The starting design was an antibody Fv directed at a catechol 2,3-dioxygenase-like enzyme of the lactoylglutathione lyase family, from Mucilaginibacter.

Target: MKIDRIDHLVLTVKDIDATCTFYTSILGMELETFGEGRKALKFGNQKLNLHQKGKEFEPKAYTPTPGAIDICFITTDNIEQLKAELENKNIQTQGIFERTGATGKIRSIYFRDPDQNLIEVSNYL

Starting design: VH: EVKLVESGGGLVKPGGSLKLSCAASGFTFSKYYMSWVRQSPEKRLEWVAEVDKNGNKQYYPDTVTGRFTISRDNAKNILYLEMSSLRSEDTAMYYCTRLLLLDYGILIIDYWGQGTLVTVSA VL: DILLTQSPASLSASVGETVTITCRASENVLRWVAWYQQKQGKSPQLLVYNSKELAEGVPSRFSGSGSDTQFSLKINTLQPEDFGTYYCQHAYKPPYTFGGGTKLEIK

Modelled complex:
Amino acid sequence: MKIDRIDHLVLTVKDIDATCTFYTSILGMELETFGEGRKALKFGNQKLNLHQKGKEFEPKAYTPTPGAIDICFITTDNIEQLKAELENKNIQTQGIFERTGATGKIRSIYFRDPDQNLIEVSNYL
Amino acid sequence: EVKLVESGGGLVKPGGSLKLSCAASGFTFSKYYMSWVRQSPEKRLEWVAEVDKNGNKQYYPDTVTGRFTISRDNAKNILYLEMSSLRSEDTAMYYCTRLLLLDYGILIIDYWGQGTLVTVSA
Amino acid sequence: DILLTQSPASLSASVGETVTITCRASENVLRWVAWYQQKQGKSPQLLVYNSKELAEGVPSRFSGSGSDTQFSLKINTLQPEDFGTYYCQHAYKPPYTFGGGTKLEIK
Repeated sequence: MKIDRIDHLVLTVKDIDATCTFYTSILGMELETFGEGRKALKFGNQKLNLHQKGKEFEPKAYTPTPGAIDICFITTDNIEQLKAELENKNIQTQGIFERTGATGKIRSIYFRDPDQNLIEVSNYL
Repeated sequence: EVKLVESGGGLVKPGGSLKLSCAASGFTFSKYYMSWVRQSPEKRLEWVAEVDKNGNKQYYPDTVTGRFTISRDNAKNILYLEMSSLRSEDTAMYYCTRLLLLDYGILIIDYWGQGTLVTVSA
Repeated sequence: DILLTQSPASLSASVGETVTITCRASENVLRWVAWYQQKQGKSPQLLVYNSKELAEGVPSRFSGSGSDTQFSLKINTLQPEDFGTYYCQHAYKPPYTFGGGTKLEIK
């Protein structure tokens, strides 16, 4: 077996509208509505599918938990400018820090989404 | 008491320029996003400019981009709208508006000024 | 741009009646819709935000509902001061467009 890439992840969230707003307005993702009103957040060639906590679609994670995700996104946008924009919108950030990414060194900022998931946004060096 | 008082409207010829002012009082001006909304003679409302708390970021719809400039002076509690290359379709009542920042980065208009009339006519 | 289509464009009603005004968005705007009331010769005033939350001082005879692409403003037991024009606006992403308005007139 040879895995090529991640196609999608599922986030279980407390408030789907809050998550959609955060990821579209802050992270620039695209809102997709599919099926009978299911929501996803698209970026690059991947997406985040959303489940409402307590109303998850089957099949689902064994313990679907809001706040359980720790994920790093790569951007070519200036992360120092993004940090300033986040703080202007009352989103606290940590960083900027140097970290080791999958293929080399990265510069990262960290912040929380509406469910307190840890979001890292990084530039490769 | 929140008070927003617009001034600087008037009659101007097509291609002309005009600068609107909005004097703000009754709140801490530097803690709020501000915007301009216009109402046409046909009573249609259009958002035309937004500025962040510090005056660092400005946002415009395509209908006015490159012609309108929003700015603010937080020391004087004044919001401005500079308008250039004016067209007949810019004829409207211009409202200064205060934006309340809600959870999740949502901005709503919670106060409107009384408006100042701009007429663009040959 | 996200288009908001209000209906009806105008409405005649009597004091004491209940009316409903609708707003349809061309794209999903989640719950981020506000409603404004504009009385003749006055500037607009906020009535409802987040689709259903009443602004400070707004009487409980007003109620908002809806999500995603379909929204409504309901006015129970119309009072003389409720006549005027009502606008919806989305607050989801720029440009923050308005509906075309609904003029509510006394019958």

All structures and binding changes were computed predictions, not measurements. HC and LC mark the binder's heavy and light chains, each numbered sequentially.

The first light-chain loop lay against a target helix. LC Arg31 formed salt bridges with target Asp15 and Asp17, LC Trp32 hydrogen-bonded to target Thr21, and LC Leu30 sat among target Asp17, Cys20, Thr21 and Lys39. Nearby, LC Asn28 touched target Leu31 and LC Tyr92 hydrogen-bonded to target Thr24. HC Tyr104 and Ile106 reached the same helix, while HC Tyr33 and Asp52 hydrogen-bonded to target Asn88.

## Trial 1

Replacing HC Tyr33 with Leu, HC Tyr104 with Arg and LC Leu30 with Val was predicted to be a strongly affinity-reducing change from the starting template. The variant could not be placed reliably. Leucine could not supply the hydrogen bond to target Asn88, arginine displaced a ring lying on target Ala18, Thr21 and Pro114, and valine shortened a well-surrounded side chain. Any of these could have contributed.

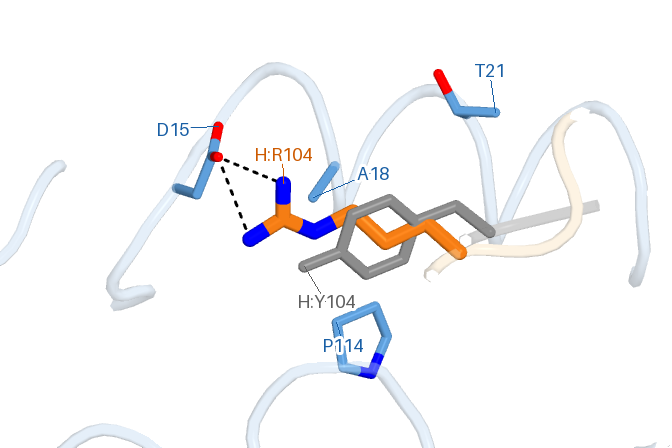
HC Tyr104 to Arg beside target Asp15, Ala18, Thr21 and Pro114, with the old side chain gray, the new one orange and target residues blue. These views use one predicted model apiece and draw its polar contacts as dashes; the discussion ignores those that don't recur across predictions.

## Trial 2

For HC Tyr104 to Glu, the predicted binding outcome against the template was about a wash. Glutamate kept the contact with target Ala18, lost those with Thr21 and Pro114, and brought a like charge near target Asp15. The aromatic ring therefore seemed dispensable, although the template retained it.

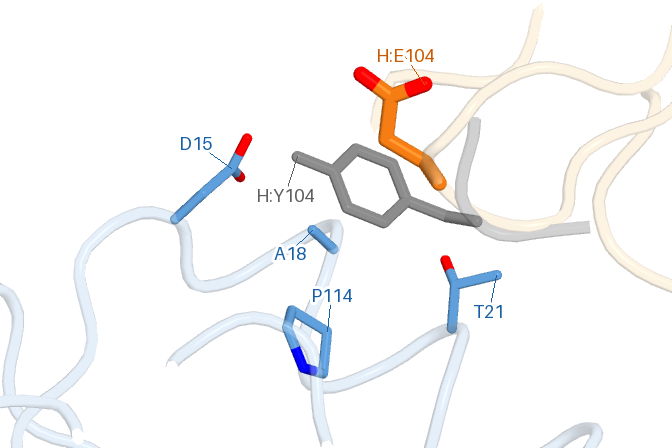
HC Tyr104 to Glu with target Asp15, Ala18, Thr21 and Pro114.

## Trial 3

Bearing HC Asp52 to Lys and LC Asn28 to Arg, the binder was predicted to bind far less strongly than the template. No dependable arrangement emerged. The short original side chains had met target Asn88 and Leu31, respectively, and a long, positive one may have fitted poorly at either site.

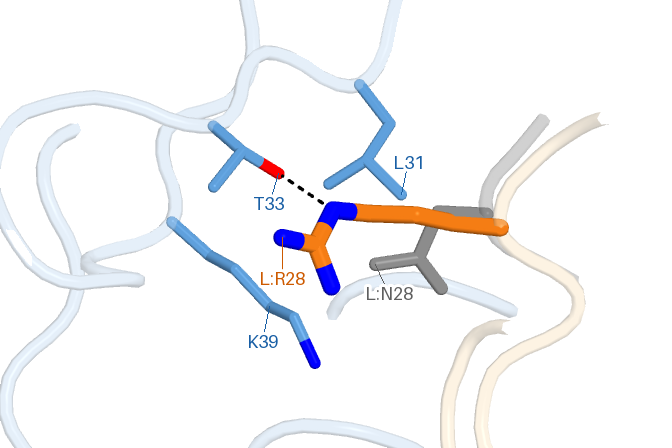
LC Asn28 to Arg near target Leu31, Thr33 and Lys39.

## Trial 4

The modelled effect of HC Asp52 to Glu, judged against the template, was an improvement. In the second heavy-chain loop, glutamate preserved the negative charge and the hydrogen bond to target Asn88 but no longer nestled against that residue. HC Leu101 also lost contact with target Lys89. The extra methylene may have eased the hydrogen-bond geometry, though the contacts showed no clear cause. This variant became the template.

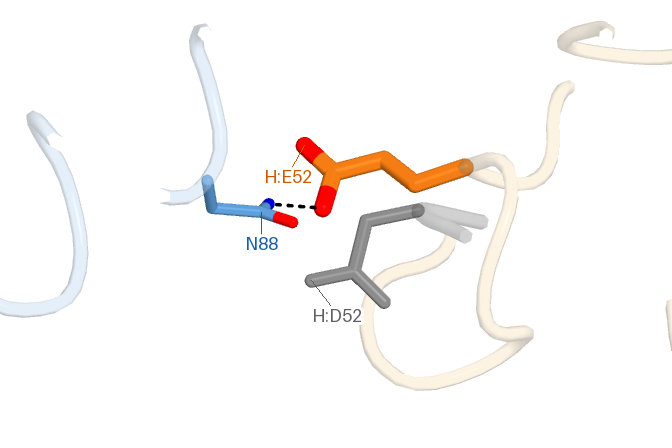
HC Asp52 to Glu beside target Asn88.

## Trial 5

With HC Ile106 to Val, the predicted grip on the target was far looser than before. The isoleucine, in the third heavy-chain loop, had only grazed target Thr21 in the template, yet removing one carbon left the binder's placement uncertain. So faint a contact did not explain the loss; isoleucine may instead have supported the loop's shape.

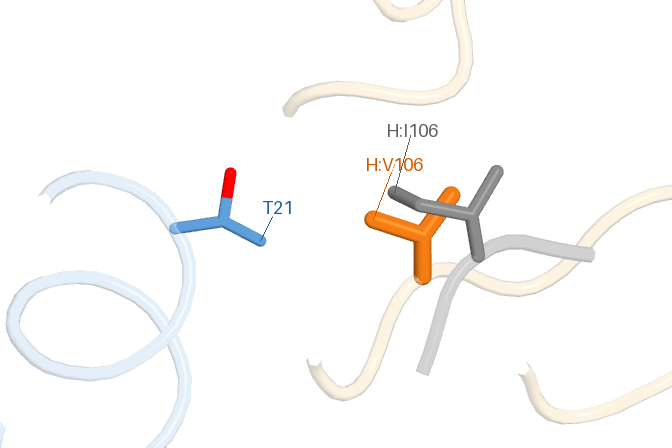
HC Ile106 to Val next to target Thr21.

## Trial 6

Next to the template, the variant with HC Asn54 to Lys, LC Leu30 to Ile and LC Tyr92 to Lys was predicted to bind far worse. It had no convincing binding position. In the template, HC Asn54 had hydrogen-bonded to target Asn88 and LC Tyr92 to target Thr24. Besides disturbing these partners, the trial moved the branch of LC residue 30 closer to the backbone, possibly spoiling its fit between the target helix and Lys39.

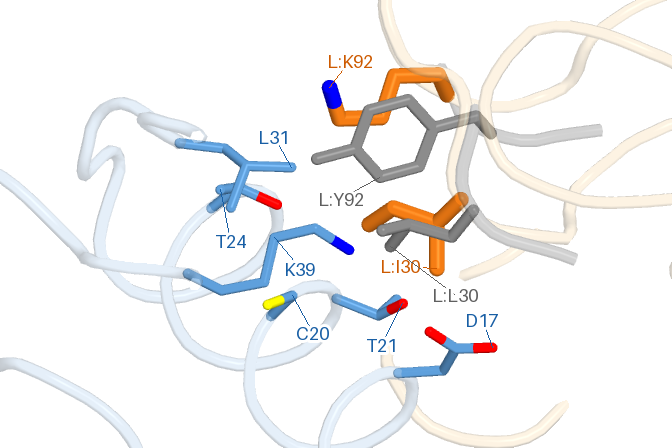
LC Leu30 to Ile and LC Tyr92 to Lys among target Asp17, Cys20, Thr21, Thr24, Leu31 and Lys39.

## Trial 7

Together, HC Asn54 to Lys, LC Asn28 to Val and LC Tyr92 to Arg were computed to be an affinity-enhancing change, and all were carried into the template. HC Lys54 gave up the bond to target Asn88 and found no lasting partner. LC Arg92 kept a hydrogen bond to target Thr24, and LC Val28 rested on target Leu31, plausibly a better match for that nonpolar side chain than asparagine. No single replacement could be credited, but the presence of HC Lys54 here pointed to the light-chain replacements as the likelier trouble in trial 6.

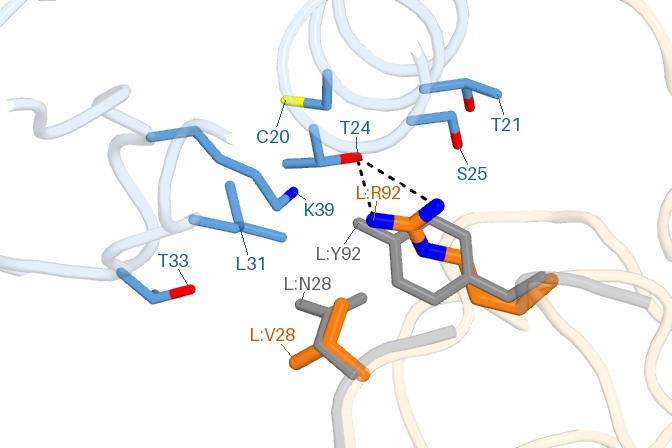
LC Tyr92 to Arg and LC Asn28 to Val with target residues including Thr24, Leu31 and Thr33.

## Trial 8

The predicted outcome for LC Leu30 to Thr, compared with the new template, was a large loss. Leucine had fitted against target Asp17, Cys20 and Lys39, whereas the threonine variant had no well-defined place on the target. This lone replacement suggested that a shorter, polar side chain branching near the backbone could not fill the site.

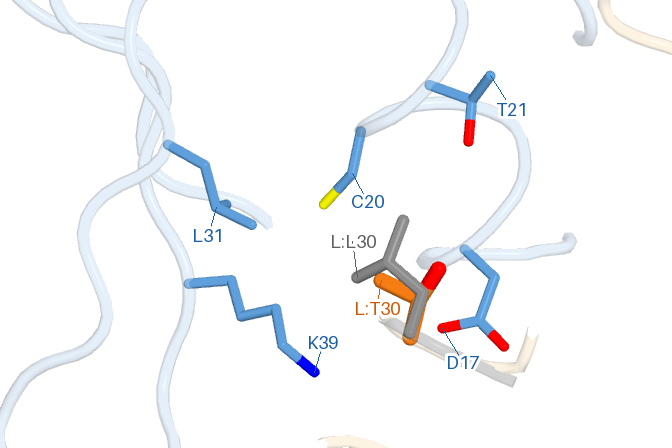
LC Leu30 to Thr amid target Asp17, Cys20, Thr21, Leu31 and Lys39.

## Trial 9

Carrying LC Leu30 to Ile, LC Arg31 to Glu and LC Trp32 to Tyr, the binder was expected to bind much less strongly than the template. Its orientation was unresolved. Glutamate would face target Asp15 and Asp17 with a repelling charge where arginine had formed salt bridges. That was a plausible cause, but the reshaped LC residue 30 and the removal of tryptophan's hydrogen bond to target Thr21 may also have mattered.

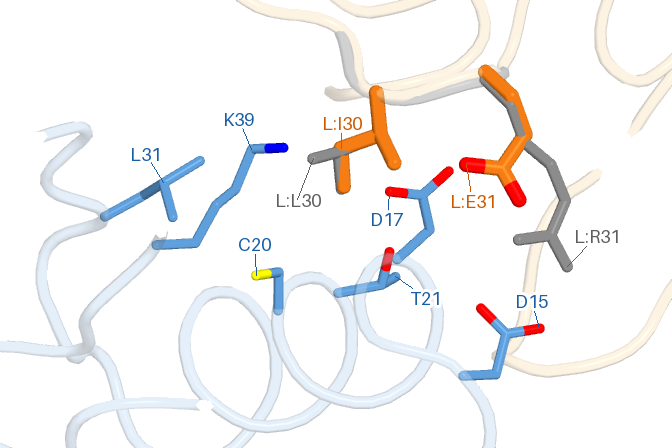
LC Leu30 to Ile and LC Arg31 to Glu, overlaid on the template's pose, near target Asp15, Asp17, Cys20 and Lys39.

## Trial 10

The computed effect of HC Tyr104 to Leu, LC Leu30 to His and LC Arg31 to His was a large reduction in binding relative to the template. No new contacts could be trusted. HC Tyr104 had touched target Ala18 and Pro114, but its earlier tolerance of glutamate put more suspicion on the histidines. Polar and mostly neutral, histidine would reproduce neither leucine's nonpolar surface nor arginine's charge and reach.

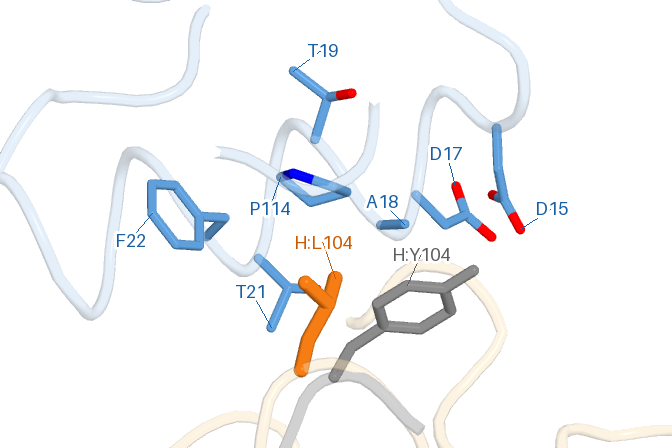
HC Tyr104 to Leu, overlaid on the template's pose, with target residues including Ala18, Thr21 and Pro114.

## Trial 11

After LC Val28 to Phe, LC Leu30 to Trp and LC Arg92 to Leu, the modelled grip was much looser than the template's. The complex had no reliable geometry. Bulky rings may have crowded the surface around target Cys20, Leu31 and Lys39, while leucine could not keep arginine's hydrogen bond to target Thr24. These effects could not be separated.

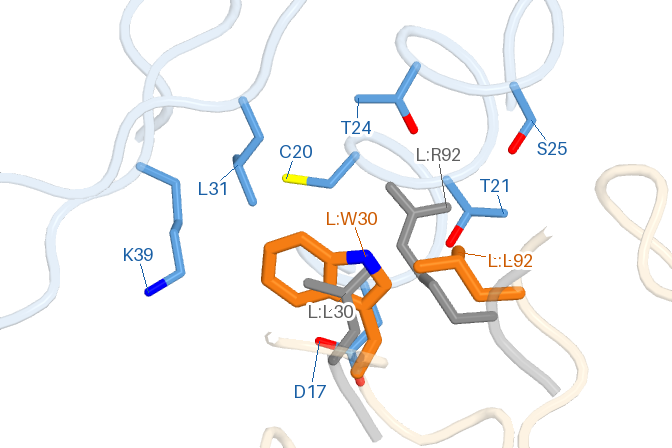
LC Leu30 to Trp and LC Arg92 to Leu near target Asp17, Cys20, Thr24, Leu31 and Lys39.

## Trial 12

Compared with the template, the variant with HC Leu101 to Lys and LC Arg92 to Phe was predicted to bind better, and both replacements were kept. In the third light-chain loop, phenylalanine traded the hydrogen bond to target Thr24 for contact with target Leu31, alongside LC Val28. Covering that nonpolar residue more fully could explain the gain. HC residue 101 had no persistent target contact before or after, although an indirect contribution remained possible.

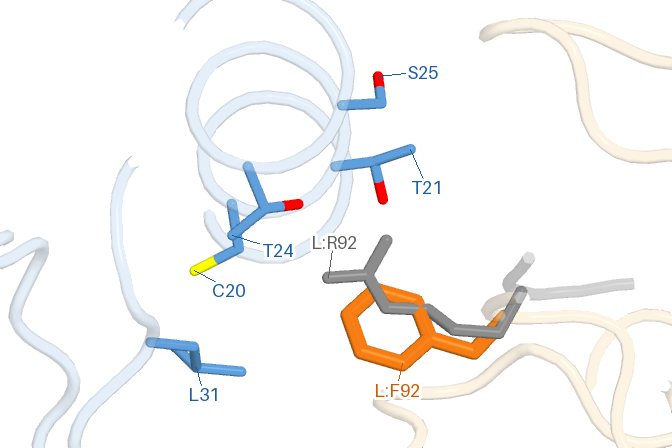
LC Arg92 to Phe with target Cys20, Thr21, Thr24, Ser25 and Leu31.

## Trial 13

LC Arg31 to Tyr was predicted to be a sharply affinity-reducing change from the new template. Arginine had paired with target Asp15 and Asp17, also lying against Asp17 and making a backbone hydrogen bond to it. With tyrosine, no clear binding mode appeared, probably because a neutral ring could not balance those acidic side chains.

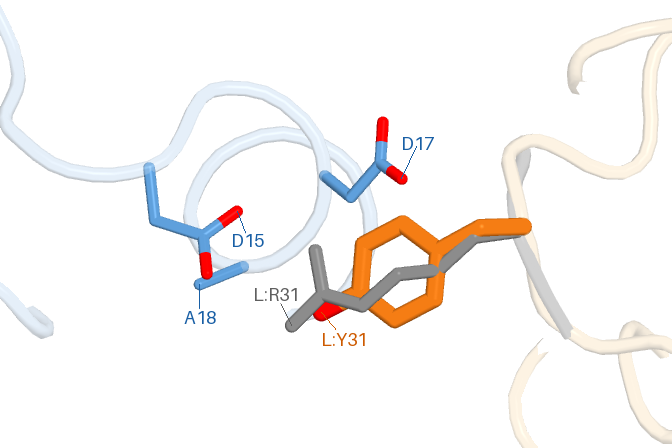
LC Arg31 to Tyr, overlaid on the template's pose, beside target Asp15, Asp17 and Ala18.

## Trial 14

For LC Arg31 to Leu, the computed outcome against the template was a heavy loss. The binder again could not be positioned with confidence. Leucine offered hydrocarbon surface but no salt bridges to target Asp15 and Asp17, supporting the inference that nonpolar contact was not enough here.

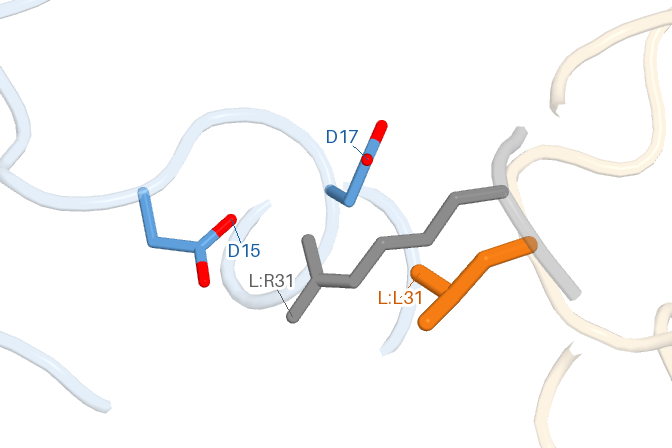
LC Arg31 to Leu facing target Asp15 and Asp17.

## Trial 15

Bearing HC Leu100 to Gly, LC Val28 to Asn and LC Glu53 to Asn, the binder was predicted to hold the target far less strongly than the template did. The restored LC Asn28 still touched target Leu31 and added a hydrogen bond to target Thr33. Neither of the other positions engaged the target consistently before or after, so the contacts left the loss unexplained. One possibility was that glycine loosened the third heavy-chain loop.

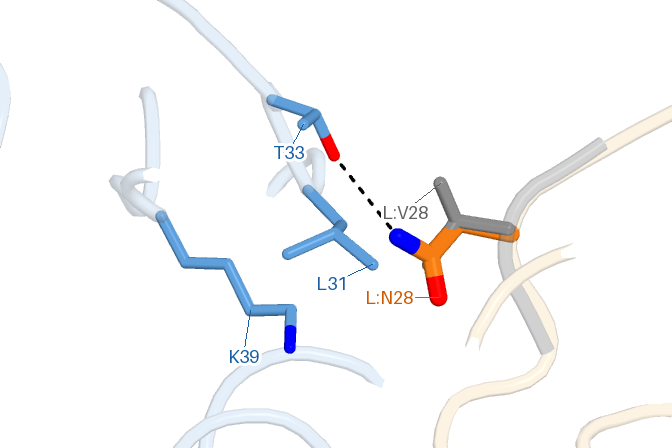
LC Val28 to Asn near target Leu31, Thr33 and Lys39.

## Trial 16

The predicted effect of LC Arg31 to Lys, LC Trp32 to His and LC Phe92 to Leu, judged against the template, was a steep reduction in binding. No trustworthy complex resulted. Lysine kept the charge facing target Asp15 and Asp17 but lacked arginine's broad hydrogen-bonding head. Histidine offered a smaller ring to target Asp17 and Thr21, and leucine less surface to target Leu31. Whether lysine alone would have been tolerated remained open.

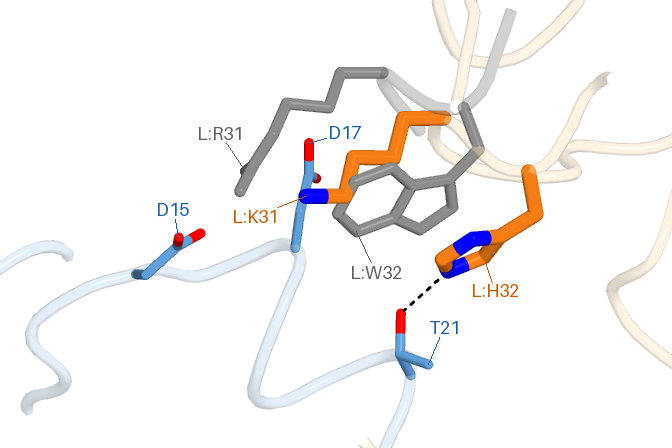
LC Trp32 to His and LC Arg31 to Lys with target Asp15, Asp17 and Thr21.

## The final design

The best design came from trial 12: VH: EVKLVESGGGLVKPGGSLKLSCAASGFTFSKYYMSWVRQSPEKRLEWVAEVEKKGNKQYYPDTVTGRFTISRDNAKNILYLEMSSLRSEDTAMYYCTRLLKLDYGILIIDYWGQGTLVTVSA VL: DILLTQSPASLSASVGETVTITCRASEVVLRWVAWYQQKQGKSPQLLVYNSKELAEGVPSRFSGSGSDTQFSLKINTLQPEDFGTYYCQHAFKPPYTFGGGTKLEIK

It carried HC Asp52 to Glu, HC Asn54 to Lys, HC Leu101 to Lys, LC Asn28 to Val and LC Tyr92 to Phe, and was predicted to bind far better than the start. Its interface, modelled with moderate confidence, belonged mostly to the light chain. HC Tyr104 still touched target Ala18, but the early bonds to target Asn88 no longer appeared. Framework residue LC Asp68 kept a salt bridge to target Lys39, despite lying near the like-charged target Asp17.

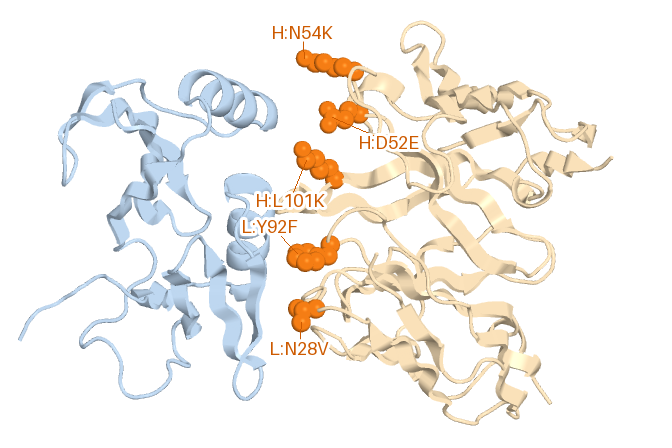
The final complex, with the target pale blue, the binder pale orange and side chains that differ from the start as orange spheres.

## What the predictions favored

The predictions favored a first light-chain loop matched closely to the target helix: LC Arg31 for the acidic target Asp15 and Asp17, LC Leu30 for the space among target Asp17, Cys20, Leu31 and Lys39, and LC Trp32 for target Asp17 and Thr21. They also favored nonpolar LC Val28 and Phe92 around target Leu31, although these positions, like LC Trp32, were never changed alone. In the heavy chain, glutamate did better than aspartate at 52 and isoleucine better than valine at 106, while 104 tolerated glutamate.

The clearest things to avoid were removing the positive charge at LC 31, putting a small polar residue at LC 30 and trimming HC Ile106. Every variant that altered LC Leu30 or Arg31, alone or with other replacements, was predicted to bind far worse.